# Minibinder design against a DUF3343 domain-containing protein

The target is a DUF3343 domain-containing protein from a Clostridiaceae bacterium.

Target sequence: MCNKAKYPYVATFFTHLGAIEFYEVLKKLGDKTAKMSPVPRHISISCGTGVFFSREYTPDEMSNPDVEKVFRIVGDKYIEIWGNEDIW

Starting binder sequence: GIPTYYFKYKEIDKMFNIIESFLRNKEKEIEVKFEGSGKDKEIAEMIVDYFKDYAEDQLGIKPTFSREVNKDKDGTYFQIRIELNQ

Predicted structure:
């Protein structure tokens, strides 16, 4: 049983620190289910860390310069719903 | 002794890299300490949960983790000790 398959969203990050900060923002916003965990290599080109979460991604409230991409998870598929245009 | 590393909060990416290398190289034991904050225990639990997933999902291993918050004359720190029992 894959615990990560039950999350509707995952964000990927350029840094582990950015992932931790995103996790903390999610908890402040009320997503008590959030989980920091490795992601499959094909959805991240950077540190391989993801934050799995349940609430809708709202960039205005959850803005973080280290977020690489945000995906909606449907079954085994990752559907990109947001991408960081500033990758430097 | 046990290889022991100390990190400030801003150095957390270095800490992750050292733990990943320890696990990938299948070393016996490591200890990491990082600078205390008001959320040291919660952050430490999240880090342990992450590396449990990393070890199982990426490497097929199940390390033993122990963690505690310590105070000494140099300040407050959170400590994670990781053991591979292969």
């Amino acid at each position: 049983m894959c615990n990560k398959a039950k999350y509707p969203y995952v964000a990927t990050f350029f840094t582990h620190l950015g992932a931790i900060e995103f996790y903390e923002v999610l908890k402040k916003l009320g997503d008590k289910t959030a989980k920091m965990s490795p992601v499959p290599r094909h959805i991240s080109i950077s540190c391989g860390t993801g934050v799995f979460f349940s609430r809708e991604y709202t960039p205005d409230e959850m803005s973080n310069p280290d977020v690489e991409k945000v995906f909606r998870i449907v079954g085994d598929k990752y559907i990109e719903i947001w991408g960081n245009e500033d990758i430097w | 002794g046990i290889p022991t590393y100390y990190f400030k909060y801003k150095e957390i990416d270095k800490m992750f890299n050292i733990i990943e290398s320890f696990l990938r190289n299948k070393e016996k034991e490591i200890e990491v300490k990082f600078e205390g904050s008001g959320k040291d225990k919660e952050i430490a639990e999240m880090i342990v949960d992450y590396f449990k997933d990393y070890a199982e999902d990426q490497l097929g291993i199940k390390p033993t983790f122990s963690r505690e918050v310590n105070k000494d004359k140099d300040g407050t720190y959170f400590q994670i000790r990781i053991e591979l029992n292969q």

All complexes described here are computer models, and every binding outcome is a prediction drawn from them rather than a measurement.

## 1. Positions 20 and 34

The first design has lysine in place of Glu20, in the binder's first helix, and leucine in place of Phe34, in its second strand. The modelled interface improves, and this design becomes the parent. Glu20 only grazes target His16, whereas the longer lysine hydrogen-bonds to it and to the backbone of target Cys47. Neither residue at 34 contacts the target steadily, so lysine is the likelier cause, though it is not tested alone.

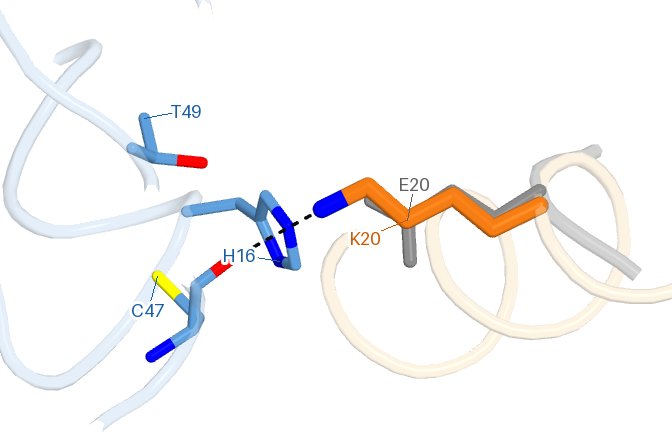
Lysine in place of Glu20 near target His16, Cys47 and Thr49, with the old side chain gray, the new one orange and target residues blue. Here and below, any dashes link polar atoms that lie close in one sampled model; the discussion ignores those that don't recur across predictions.

## 2. Positions 17 and 53

Aspartate goes in place of Asn17 in the first helix, and arginine in place of Asp53 in the second. The calculation disfavors the pair, and the parent stays. Position 17 brushes target His16 either way. Asp53 forms a salt bridge with target Lys35; arginine keeps a hydrogen bond to target Ser37 but brings a positive charge up to that lysine. Repulsion replacing attraction probably explains the result.

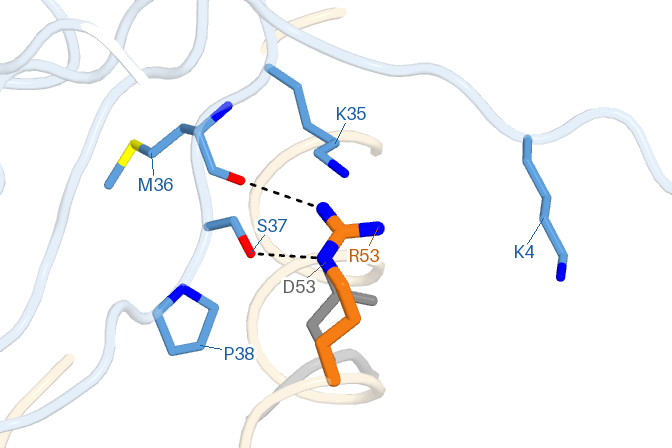
Arginine in place of Asp53, with target Lys4, Lys35, Met36, Ser37 and Pro38.

## 3. Position 17

With leucine in place of Asn17, the design scores level with the parent, which is kept. Leucine, like asparagine, hardly reaches target His16, so a hydrophobic side chain seems to find little to bury here.

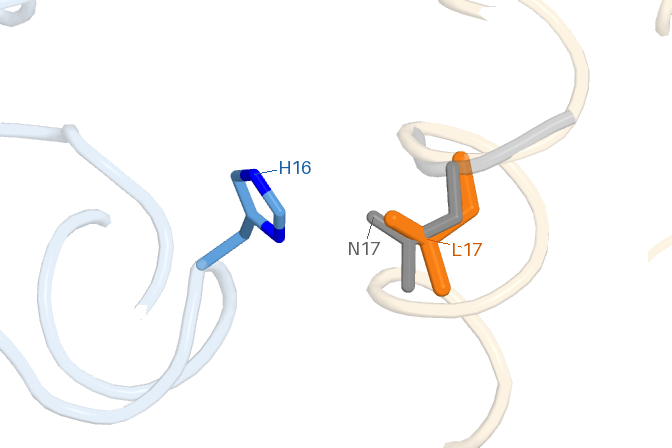
Leucine in place of Asn17, beside target His16.

## 4. Position 16

Tyrosine in place of Phe16, in the first helix, is predicted to destabilize the complex and is not adopted. Phenylalanine rests against target His16, Ile20 and Met36. Tyrosine loses the Ile20 contact, and binder Glu42 loses a hydrogen bond to target Tyr23. The added hydroxyl makes no hydrogen bond to the target and may be unwelcome in this largely nonpolar patch.

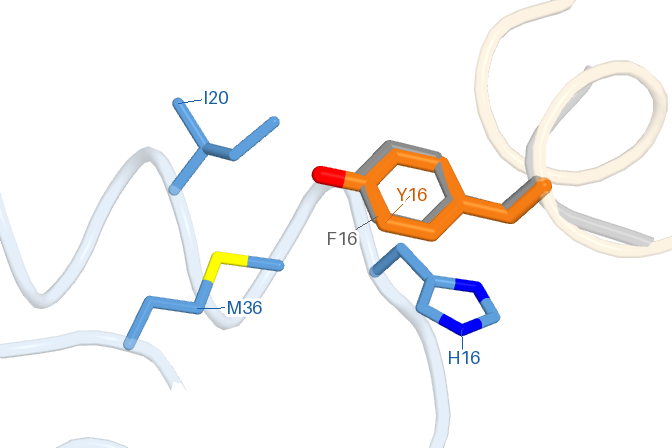
Tyrosine in place of Phe16, among target His16, Ile20 and Met36.

## 5. Position 43

Arginine in place of Ile43, in the second helix, is predicted to stabilize the complex, and the design becomes the new parent. Isoleucine only skims target Ile20 and Glu24. Arginine lies against Ile20 and forms a salt bridge with Glu24. A long side chain with a positive tip appears to suit this spot, where a hydrophobic residue adjoins an acid on the target's helix.

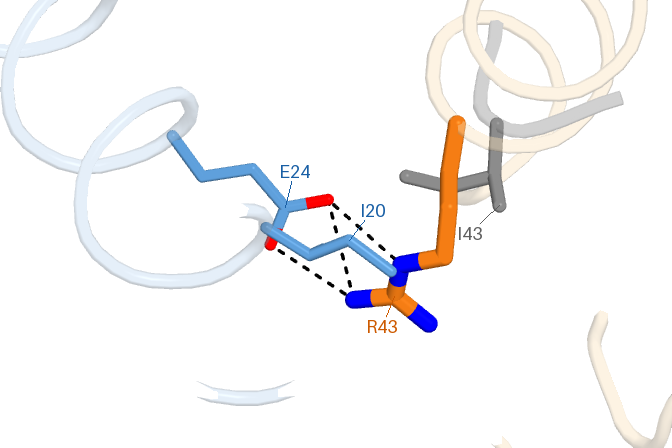
Arginine in place of Ile43, with target Ile20 and Glu24.

## 6. Positions 9 and 12

This design has asparagine in place of Tyr9, in a loop, and tryptophan in place of Ile12, in the first helix. It scores below the parent and is dropped. Asparagine gives up the tyrosine's contact with target Leu17. Tryptophan touches target Leu17 and Ile20 as isoleucine does, but binder Phe16 and Arg43 both lose Ile20, perhaps crowded by the large ring. Either substitution could be responsible.

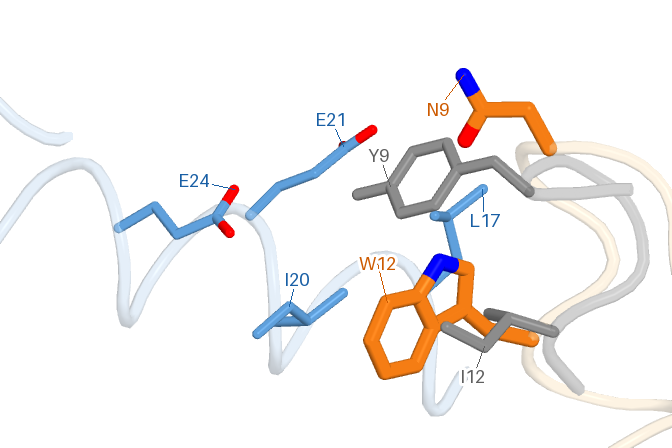
Tryptophan in place of Ile12 and asparagine in place of Tyr9, with target Leu17, Ile20, Glu21 and Glu24.

## 7. Positions 20 and 43

Proline in place of Lys20 comes with glutamine in place of Arg43. The modelled interface deteriorates sharply, and the parent stands. Proline loses the hydrogen bonds to target His16 and Cys47 and, lacking a backbone NH, may also distort the helix. Glutamine hydrogen-bonds to target Glu24 but supplies neither the salt bridge nor the Ile20 contact. The two effects cannot be separated.

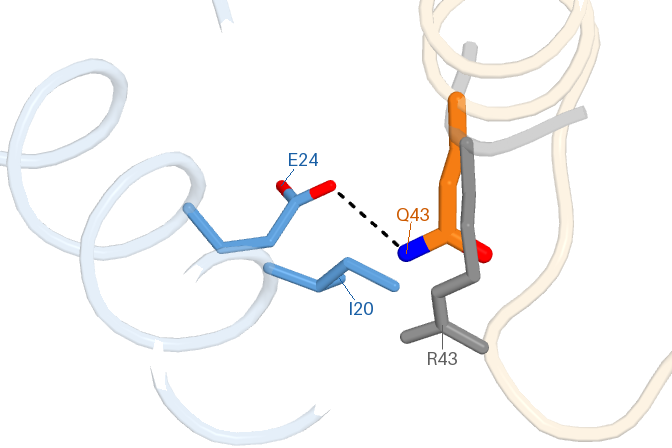
Glutamine in place of Arg43, with target Ile20 and Glu24.

## 8. Positions 9 and 57

Leucine is put in place of both Tyr9 and Asp57, the latter in the second helix. The calculation has no clear preference, so the parent is retained. Leu9 makes only glancing contact with target Leu17, while Leu57 exchanges a salt bridge with target Lys4 for contact with target Met1. The original contacts may be minor, or the changes may offset each other.

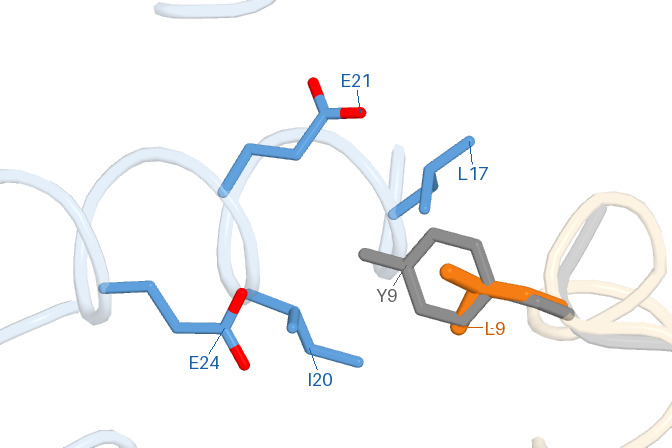
Leucine in place of Tyr9, with target Leu17, Ile20, Glu21 and Glu24.

## 9. Positions 9 and 50

Serine in place of Tyr9 and asparagine in place of Tyr50, in the second helix, are strongly disfavored by the calculation and are not kept. The binder can no longer be placed reliably on the target, so its new contacts are unknown. In the parent, Tyr50 covers target Met36, Ser37, Pro38 and Thr49 and hydrogen-bonds to Thr49. Losing that broad footprint plausibly matters more than losing the contact between Tyr9 and target Leu17.

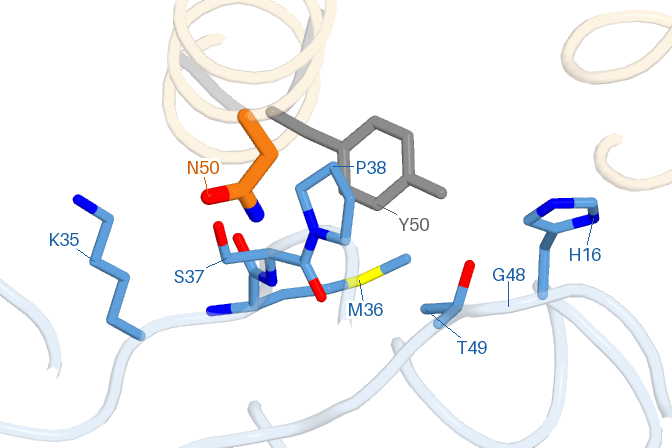
Asparagine in place of Tyr50, laid onto the parent's pose, with target His16, Lys35 to Pro38, Gly48 and Thr49.

## 10. Position 50

On its own, leucine in place of Tyr50 is expected to hurt badly, and the parent remains. Leucine reaches the same target residues but cannot hydrogen-bond to Thr49. Binder Phe16 also loses target Met36, and binder Tyr54 loses target Pro38. Hydrophobicity alone seems insufficient: tyrosine apparently provides both a polar link and a shape that seats its neighbors.

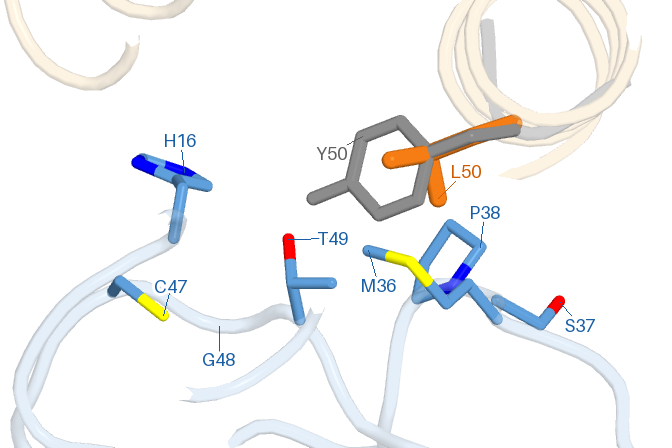
Leucine in place of Tyr50, with target His16, Met36 to Pro38 and Cys47 to Thr49.

## 11. Positions 16 and 53

Here tyrosine in place of Phe16 accompanies phenylalanine in place of Asp53. The design scores far below the parent and is set aside. Tyr16 again misses target Ile20. Phe53 touches target Met1, Cys2 and Pro38 but forfeits the salt bridge to Lys35 and the hydrogen bond to Ser37, and binder Asp57 loses its bridge to target Lys4. The drop exceeds that with Tyr16 alone, on an earlier parent, suggesting that the aspartate's polar contacts matter.

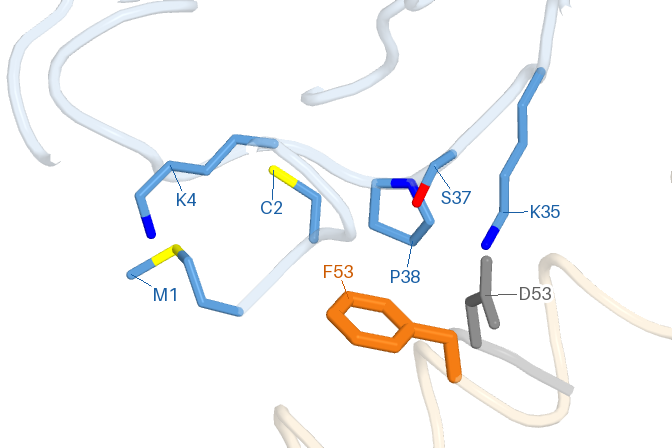
Phenylalanine in place of Asp53, with target Met1, Cys2, Lys4, Lys35, Ser37 and Pro38.

## 12. Positions 30 and 58

Valine in place of Ile30, in the second strand, and in place of Gln58, in the second helix, is expected neither to help nor to hurt. The parent is unchanged. Position 30 makes no lasting contact with the target. Gln58 grazes target Pro38 and Val39, and valine settles against Pro38, but this small nonpolar contact seems to add little.

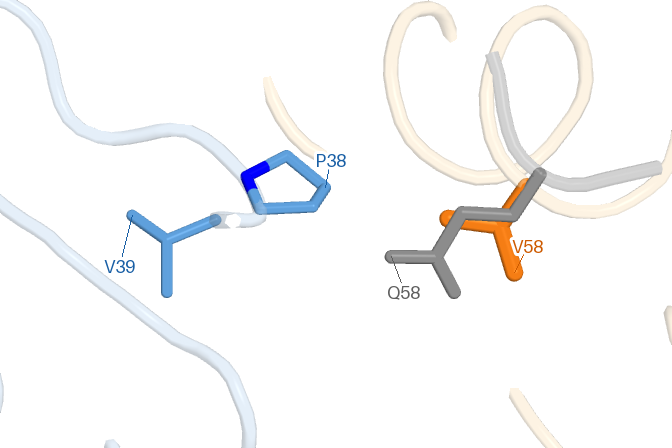
Valine in place of Gln58, near target Pro38 and Val39.

## 13. Positions 16 and 42

The substitutions are tyrosine in place of Phe16 and, in the second helix, threonine in place of Glu42. Together they are predicted to destabilize the complex, so neither carries forward. Glu42 hydrogen-bonds to target Tyr23 and forms a salt bridge with target Lys27; the short, neutral threonine scarcely reaches either. Tyr16 keeps target Ile20 this time, though binder Arg43 loses it. Since Tyr16 is disfavored alone, the threonine's share is uncertain.

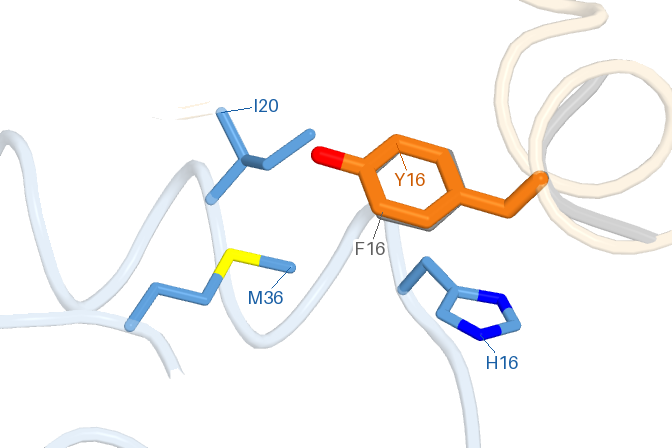
Tyrosine in place of Phe16, with target His16, Ile20 and Met36.

## 14. Positions 5 and 46

Arginine in place of Tyr5, in the first strand, is combined with leucine in place of Met46, in the second helix. The design scores about the same as the parent, which stays. Position 5 has no stable target contact, and leucine preserves methionine's contacts with target Ile20, Tyr23 and Met36. Binder Tyr9 gains a hydrogen bond to target Glu21, while binder Glu42 loses its bridge to target Lys27, shifts that may cancel.

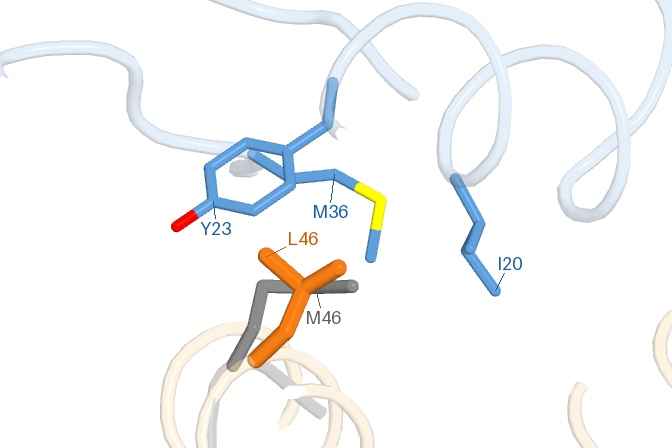
Leucine in place of Met46, with target Ile20, Tyr23 and Met36.

## 15. Positions 12 and 50

With valine in place of Ile12 and tryptophan in place of Tyr50, the modelled interface deteriorates, and the parent is kept. Valine still meets target Leu17 and Ile20. Tryptophan retains the tyrosine's contacts, including a hydrogen bond to target Thr49, and adds target His16. However, binder Asp13 loses a hydrogen bond to His16, and binder Phe16 and Tyr54 lose target Ile20 and Pro38, respectively. The larger ring may displace its neighbors, although valine could also contribute.

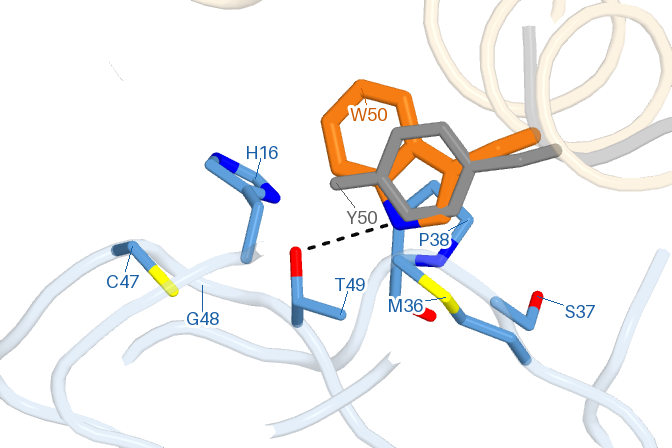
Tryptophan in place of Tyr50, with target His16, Met36 to Pro38 and Cys47 to Thr49.

## 16. Position 46

Leucine in place of Met46, now alone, leaves the predicted stability essentially unchanged and is not taken up. It again meets target Ile20, Tyr23 and Met36. Binder Tyr9 gains the hydrogen bond to target Glu21, and binder Arg43 loses contact with Ile20. Either of these similarly sized hydrophobic residues appears to fill the site.

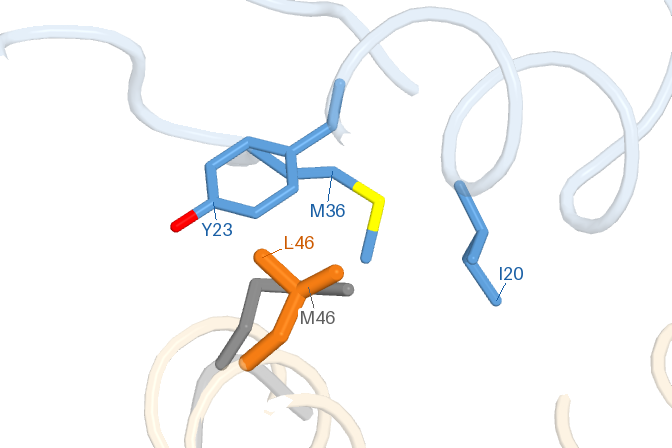
Leucine in place of Met46, among target Ile20, Tyr23 and Met36.

## 17. Positions 36 and 46

Alanine in place of Gly36, in a binder loop, joins leucine in place of Met46. The calculation neither favors nor disfavors the pair, and the parent stands. The loop position has no steady contact with the target, and Leu46 keeps the methionine's partners. Binder Arg43 once more loses target Ile20 without evident cost, hinting that its salt bridge is the more useful interaction.

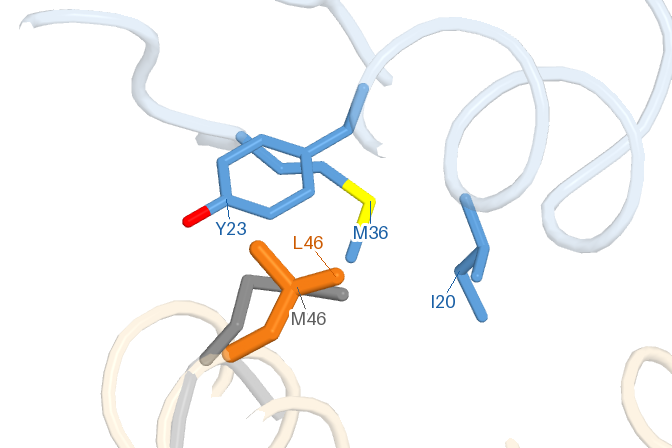
Leucine in place of Met46, beside target Ile20, Tyr23 and Met36.

## What the target wants from a binder

Design 5 is the best overall, with lysine in place of Glu20, leucine in place of Phe34 and arginine in place of Ile43. It scores above the starting binder, and its interface is modelled with confidence.

Final binder sequence: GIPTYYFKYKEIDKMFNIIKSFLRNKEKEIEVKLEGSGKDKERAEMIVDYFKDYAEDQLGIKPTFSREVNKDKDGTYFQIRIELNQ

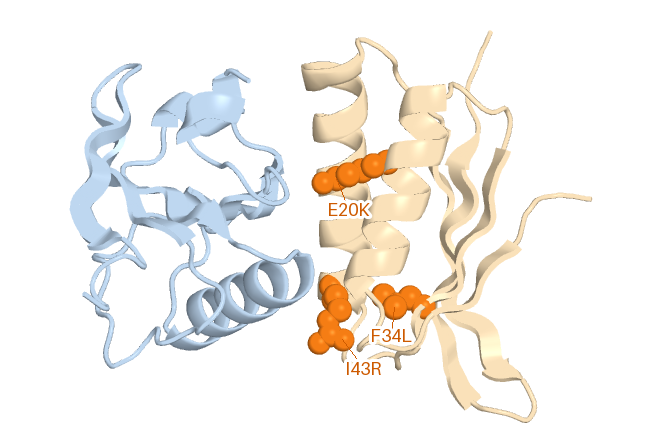
The final complex, with the target pale blue, the binder pale orange and side chains that differ from the start as orange spheres.

The predictions favor a hydrophobic center presented by the binder's two helices. Tyrosine at 50 has the clearest support, lying over target Met36 to Pro38 and hydrogen-bonding to Thr49. Position 16 prefers phenylalanine to tyrosine, and position 46 accepts methionine or leucine against target Ile20, Tyr23 and Met36. Binder Ile12 and Tyr9 cover target Leu17, though neither is varied alone.

Around this center, the calculations favor polar side chains matched to the target. Arginine at 43 pairs with target Glu24. With less certainty, position 20 wants lysine for target His16 and Cys47, and position 53 wants aspartate for target Lys35 and Ser37. Binder Glu42 pairs with target Lys27, and binder Asp13, never varied, hydrogen-bonds to the backbone of target His16 and Leu17.

The predictions argue against leucine at 50 and tyrosine at 16. On the evidence of paired substitutions, they also discourage asparagine at 50, tryptophan at 12 or 50, proline at 20, and a positive or aromatic side chain at 53. Extra hydrophobic character at peripheral positions 17, 57 and 58 brings no predicted gain.